# Reading a nanobody interface on a HicB-like antitoxin

The target is a HicB-like antitoxin domain-containing protein from Eubacteriales, and the sequence here may be just one domain of it.

Target sequence: MSLKEYMELPYSMSIIPDTVEGGFTVIFPELPGCMTCGDTIEEAVEMAMDAKKCWLEDAIEMGKKIPLP

The site spans strands carrying Ser14, Ile16, Ile27 and Cys37, a loop around Pro29, Pro32 and Met35, the helical Trp55, and a tail from Lys64 to Leu68. The binder is a nanobody of 123 residues, numbered sequentially rather than by an antibody scheme.

Starting binder: QVQLVESGGGLAQAGGSLRLSCAASGRTISDDYVAWFRQPPGKEREFVAAGYEVLGVTYYADSVKGRFTISRDNAKNTVYLQMNSLKPEDTAVYYCAAYRIPDLSRGYYEEYWGQGTQVTVSS

Predicted complex (target, then binder):
Amino acid sequence: MSLKEYMELPYSMSIIPDTVEGGFTVIFPELPGCMTCGDTIEEAVEMAMDAKKCWLEDAIEMGKKIPLP
Amino acid sequence: QVQLVESGGGLAQAGGSLRLSCAASGRTISDDYVAWFRQPPGKEREFVAAGYEVLGVTYYADSVKGRFTISRDNAKNTVYLQMNSLKPEDTAVYYCAAYRIPDLSRGYYEEYWGQGTQVTVSS
Repeated sequence: MSLKEYMELPYSMSIIPDTVEGGFTVIFPELPGCMTCGDTIEEAVEMAMDAKKCWLEDAIEMGKKIPLP
Repeated sequence: QVQLVESGGGLAQAGGSLRLSCAASGRTISDDYVAWFRQPPGKEREFVAAGYEVLGVTYYADSVKGRFTISRDNAKNTVYLQMNSLKPEDTAVYYCAAYRIPDLSRGYYEEYWGQGTQVTVSS
């Protein structure tokens, strides 16, 4: 399965405000370790989408099992 | 040496319940992102559930939401998956995995997997 095909799968995105230090953490629950943070929702989501692409690219290159959503 | 050992699998009838355990040794997993995956016969591994107490969140796949509950007992260094209202489609090898994430902004993590435990649900 190609990177493009994985990017089209309905992986969940969870956005969690940090009420103590401010900003937002973004998690893809089905892709453990694929997490980012940013000062605004927009920044955190932009960084998360890039992280998802990188996580999937690395997993494909290494031949790791990628869980389905 | 970090070890995860799943237990509690076996044979169940449809509508029944099982509780899986994932016992960790070699280090504490209370700060880890801990996830359950399953691999049905002849199919790819799929996500089931996860918990991350550091951020106070839990997640469930749509196919198990409302039927399965993830929990943990930090004193026993153990994570559980309570599986209720079991269906034949839940038949799979179930794996727990723990992910240590020292810095959320860096994308670095350490992952550890159990050997898996078989769950078989008869109709």

All structures and effects here are model-based predictions, and none has been tested experimentally. Each step alters the best design so far and is compared with it.

## Tyr99Arg

What would you expect from Tyr99Arg? Expect much weaker binding. In the binder's CDR3, Tyr99 rests against target Pro32, and with arginine the complex cannot be modelled reliably. Aromatic rings stack well on proline, which a flexible, charged chain probably cannot imitate.

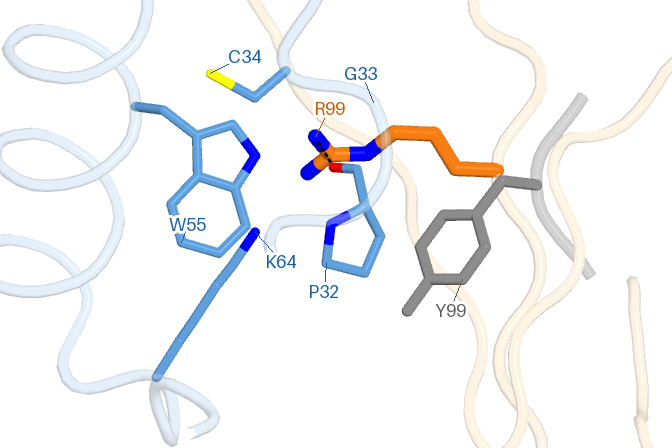
Tyr99Arg near target Pro32, Gly33 and Lys64, with the old side chain gray, the new one orange and target residues blue. Dashes in these pictures mark polar contacts in a single prediction; the text counts only contacts that most of the models share.

## Tyr33Asn

What's the likely effect of Tyr33Asn? Likely a loss in binding. Tyr33 in CDR1 covers target Pro29, Pro32 and Met35 and hydrogen-bonds to the Pro29 backbone. Asparagine bonds to the Pro32 backbone instead but gives up that packing, and CDR2 slips off target Ile16. One polar bond seems a poor exchange for a broad ring.

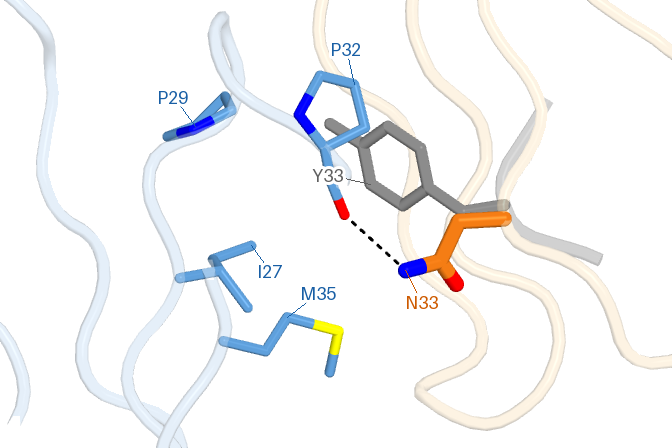
Tyr33Asn beside target Pro29, Pro32 and Met35.

## Val57Trp

Is predicted binding up, down or flat after Val57Trp? Down. In CDR2, valine touches only target Ile16, while tryptophan also reaches Ser14, Ile27 and Pro29. However, binder Tyr33 loses its packing on target Pro29, and framework Glu44 and Arg45 release target Leu68. The extra bulk may shift the whole binder.

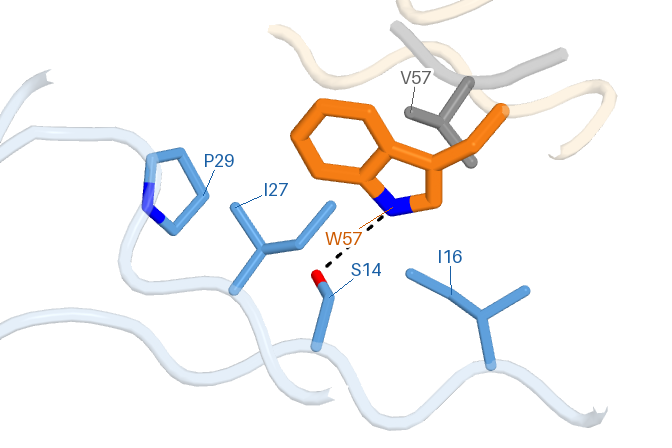
Val57Trp among target Ser14, Ile16, Ile27 and Pro29.

## Leu104Phe

After Leu104Phe, where does the modelled binding go? It stays about level. This CDR3 residue keeps its contact with target Met35 and adds Thr25, while framework Gln39 gains a hydrogen bond to target Lys65. Either hydrophobic side chain appears adequate, and leucine stays.

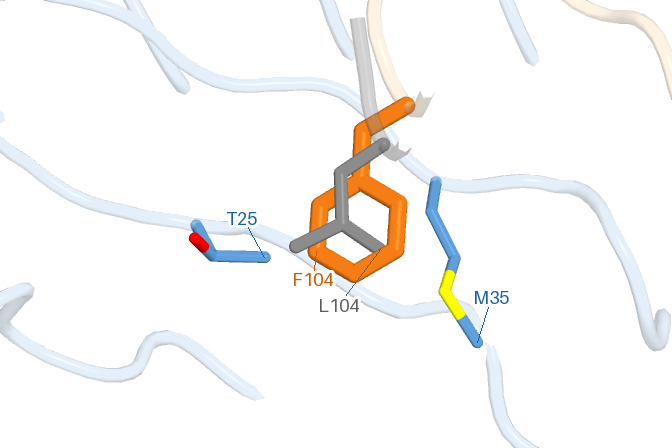
Leu104Phe beside target Thr25 and Met35.

## Ser105Ile

Would you sort Ser105Ile as a stronger binder, a weaker one or no change? The prediction is no real change. Serine in CDR3 has no lasting contact, whereas isoleucine meets target Cys37. Binder Leu55 meanwhile loses target Ile27, so the effects may cancel. Serine stays.

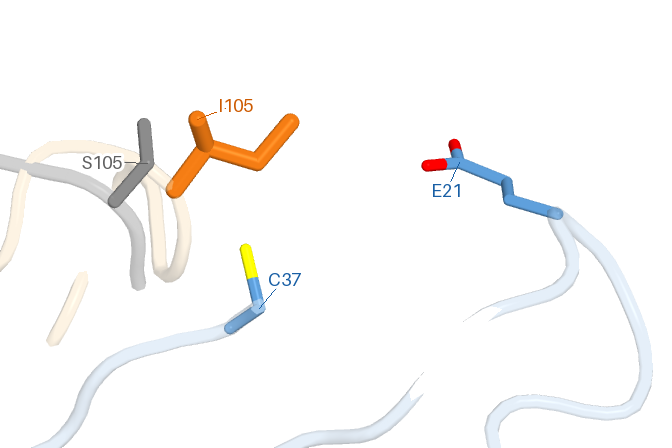
Ser105Ile near target Glu21 and Cys37.

## Arg100Tyr

Which way do you think Arg100Tyr pushes the predicted affinity? Up, making this the best design so far. Neither side chain at this CDR3 position holds a steady target contact. Binder Gln39 gains a bond to target Lys65, but that also appears with Leu104Phe, without benefit. The contacts leave the gain unexplained, though tyrosine might favor a useful loop shape.

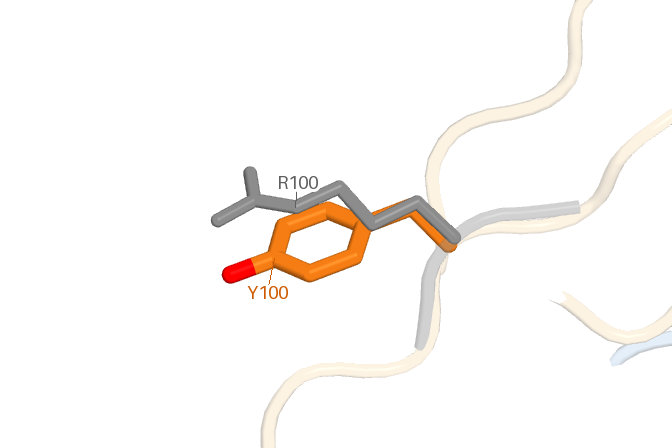
Arg100Tyr, with no target residue close enough to be drawn.

## Asp103Ser

What would you expect from Asp103Ser? Expect roughly unchanged binding. Neither residue engages the target steadily, so the negative charge at this CDR3 position appears to matter little. The design keeps Asp103, along with its new Tyr100.

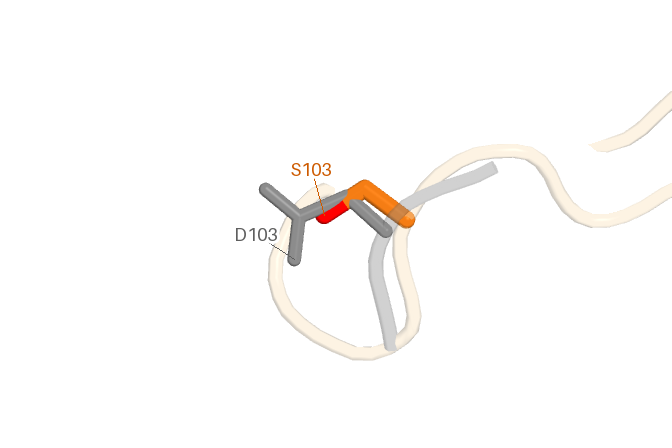
Asp103Ser, with no target residue within drawing range.

## Glu111Trp

What's the likely effect of Glu111Trp? Likely a large loss in binding. Glu111 in CDR3 forms a salt bridge with target Lys64, and the tryptophan variant yields no dependable docking arrangement. The missing charge, the added bulk or both could be responsible.

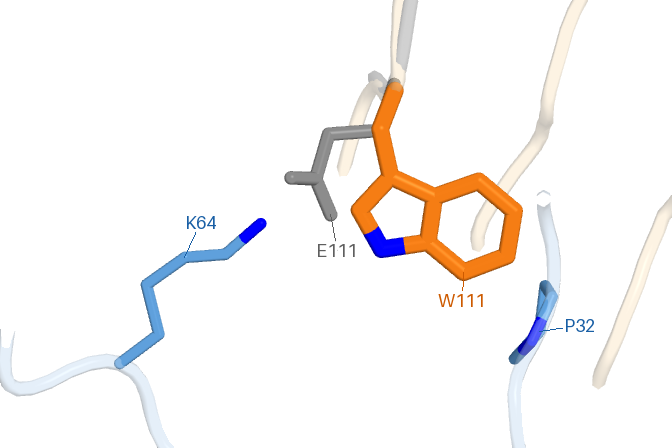
Glu111Trp laid onto the earlier design's pose, near target Pro32 and Lys64.

## Tyr59Trp

Is predicted binding up, down or flat after Tyr59Trp? Down. Tyr59 in CDR2 hydrogen-bonds to target Ser14 and lies against Ser14 and Pro29. Tryptophan keeps all of this and adds Ile27, so the contacts do not explain the drop. Perhaps the larger ring fits less comfortably.

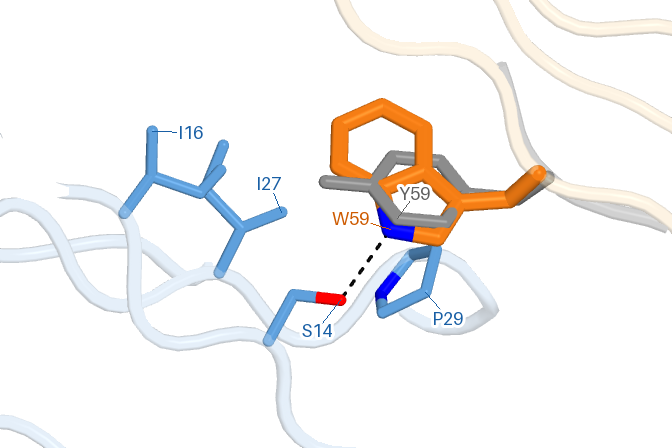
Tyr59Trp beside target Ser14, Ile27 and Pro29.

## Tyr99Asp

After Tyr99Asp, where does the modelled binding go? It falls sharply. Aspartate leaves target Pro32 and hydrogen-bonds to the Gly33 backbone, while framework Gln39 and Phe47 lose their bonds to target Lys65 and Leu68. With both charges faring badly at binder position 99, the ring against proline looks important.

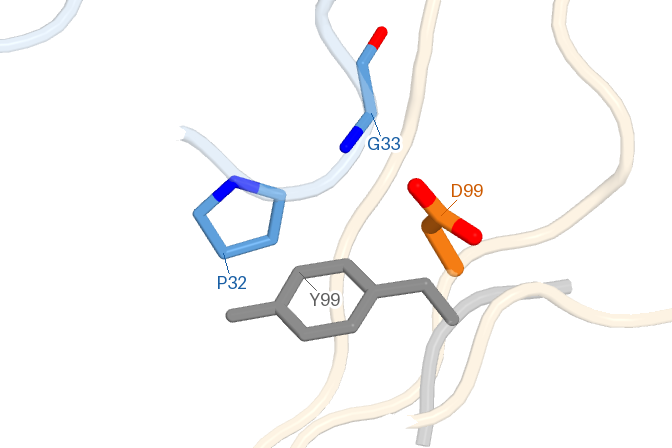
Tyr99Asp beside target Pro32 and Gly33.

## Tyr59Ala

Would you sort Tyr59Ala as a stronger binder, a weaker one or no change? It is predicted to be much weaker. Alanine still touches target Pro29 but loses both the hydrogen bond and the packing at Ser14. Since tryptophan keeps those and suffers less, the position seems to need a polar-tipped ring, ideally of tyrosine's size.

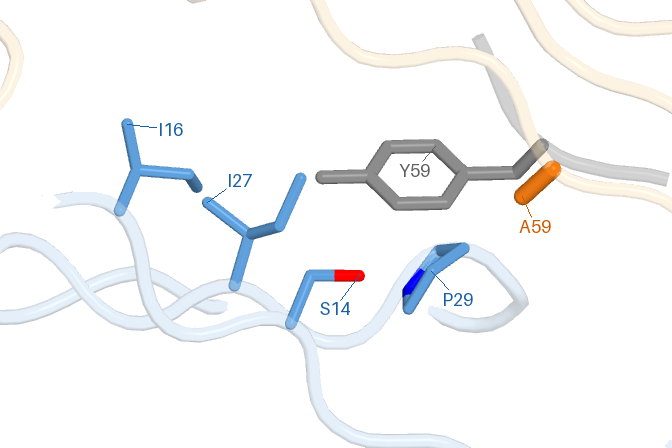
Tyr59Ala near target Ser14, Ile27 and Pro29.

## Tyr59Arg + Tyr109Asn

Which way do you think Tyr59Arg + Tyr109Asn pushes the predicted affinity? Far down, with no trustworthy complex emerging. The pair removes the CDR2 ring at target Ser14 and Pro29, and also the CDR3 ring that lies on target Gly33 and hydrogen-bonds to Trp55 and Lys64. Position 59 is already sensitive, so the cost of losing binder Tyr109 remains unknown.

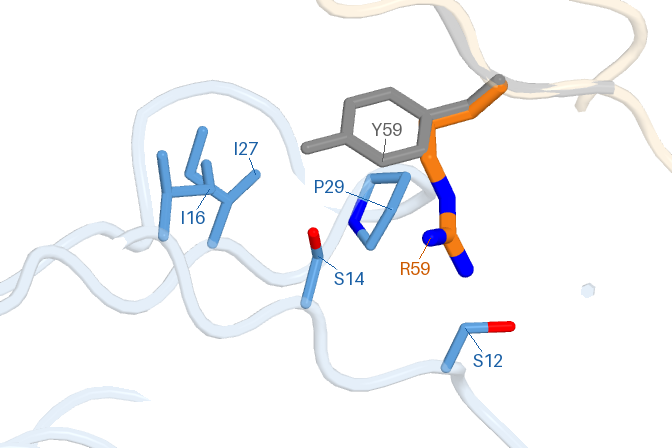
Tyr59Arg laid onto the earlier design's pose, near target Ser14, Ile27 and Pro29.

## Tyr33Ile + Tyr99Ile

What would you expect from Tyr33Ile + Tyr99Ile? Expect much weaker binding. Both binder tyrosines touch target Pro32, and without them the binder finds no convincing placement. Isoleucine is hydrophobic but has neither a flat face nor a hydroxyl. Greasiness alone seems insufficient, although the two effects cannot be separated.

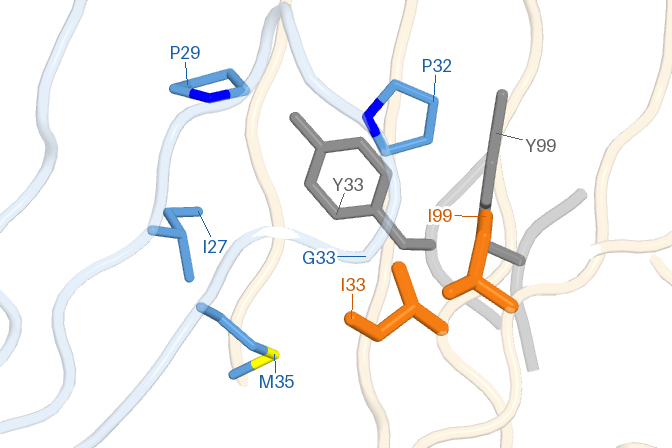
Tyr33Ile + Tyr99Ile around target Pro29, Pro32 and Met35.

## Leu55Met + Ile101Phe

What's the likely effect of Leu55Met + Ile101Phe? Likely a gain in binding, and both substitutions join Tyr100 in the best design so far. In CDR2, methionine keeps target Ile16 and trades Ile27 for Thr25. In CDR3, phenylalanine takes over the contact with target Met35. Binder Tyr33 and Tyr59 now reach target Ile27 as well. A flexible chain and a broader ring may fill this hydrophobic surface better, but neither can be credited alone.

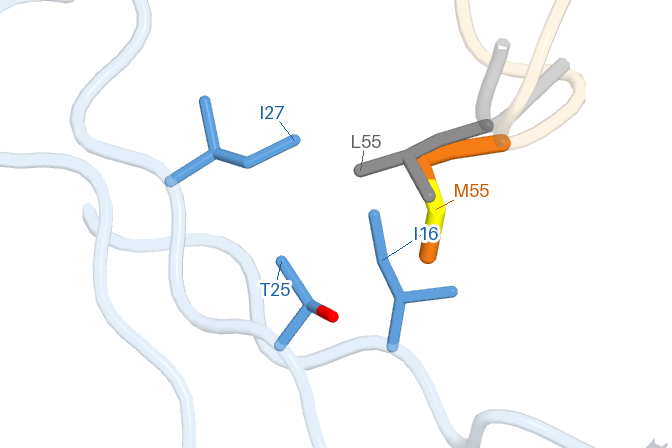
Leu55Met beside target Ile16, Thr25 and Ile27.

## Pro102Lys

Is predicted binding up, down or flat after Pro102Lys? Flat. Neither residue makes a persistent target contact, although nearby binder Leu104 picks up target Thr36. This part of CDR3 seems to tolerate both a charge and the loss of proline's rigidity. Proline stays.

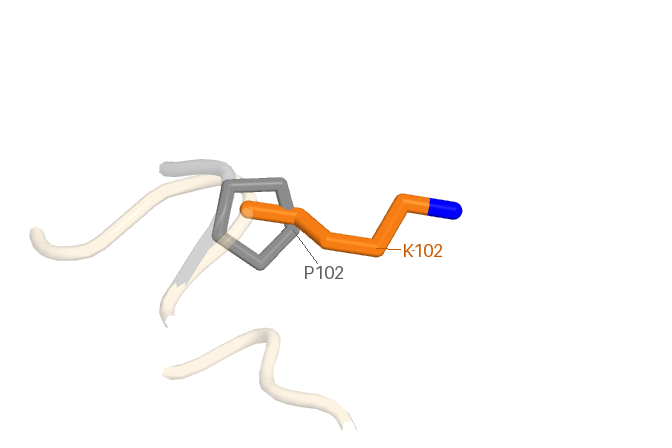
Pro102Lys, with no target residue near enough to be shown.

## Tyr99Phe + Glu111Gln

After Tyr99Phe + Glu111Gln, where does the modelled binding go? It drops steeply, and the binder's position becomes uncertain. Phenylalanine retains the kind of ring that meets target Pro32 but lacks the hydroxyl. Glutamine keeps glutamate's size but cannot form a salt bridge with target Lys64. Lost charge would fit the Glu111Trp result, yet the hydroxyl may matter too.

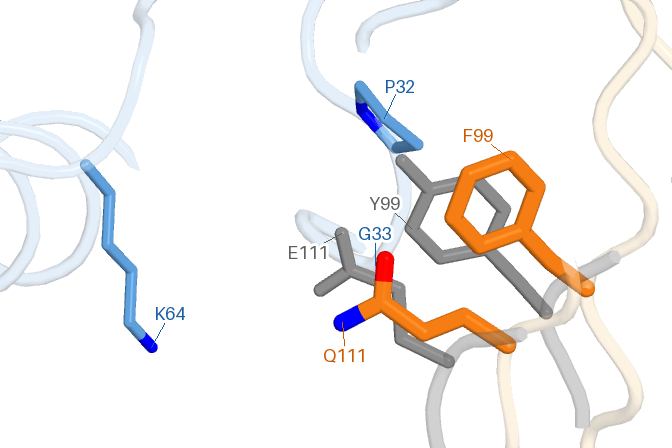
Tyr99Phe + Glu111Gln near target Pro32, Gly33 and Lys64.

## What this target wants from a binder

The best design overall carries Leu55Met + Arg100Tyr + Ile101Phe. It is predicted to bind far better than the starting nanobody, with a confidently modelled interface.

Final binder: QVQLVESGGGLAQAGGSLRLSCAASGRTISDDYVAWFRQPPGKEREFVAAGYEVMGVTYYADSVKGRFTISRDNAKNTVYLQMNSLKPEDTAVYYCAAYYFPDLSRGYYEEYWGQGTQVTVSS

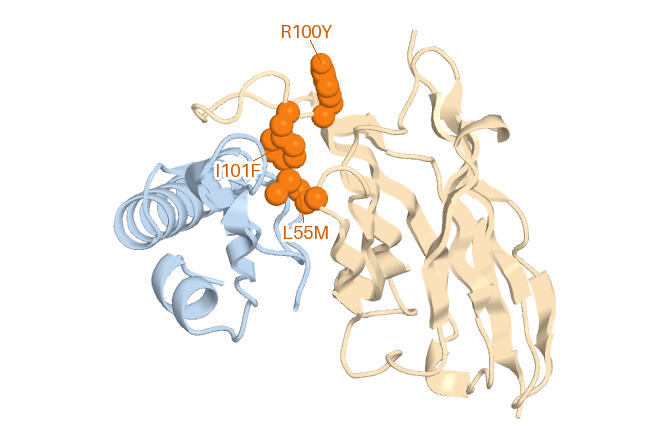
The final complex, with the target pale blue, the binder pale orange and the side chains that differ from the start as orange spheres.

The predictions favor tyrosines at three binder positions: 33 over target Pro29, Pro32 and Met35, 59 at target Ser14 and Pro29, and 99 against target Pro32. They also favor keeping binder Glu111 opposite target Lys64. Binder Tyr109 meets target Gly33 and Trp55, and the backbones of framework Arg45 and Phe47 hold target Leu68, though none of these is varied alone.

Around that core, the predictions favor hydrophobic side chains, with binder Met55 and Phe101 as a pair facing target Ile16, Thr25 and Met35. Tyrosine is preferred to arginine at binder position 100, apparently indirectly. Positions 102 to 105 accept the substitutions tried without a clear gain.

The changes to avoid are a charge at binder position 99, a small side chain at 33 or 59, and tryptophan at 57, 59 or 111. On this target, extra contacts alone do not reliably improve predicted binding.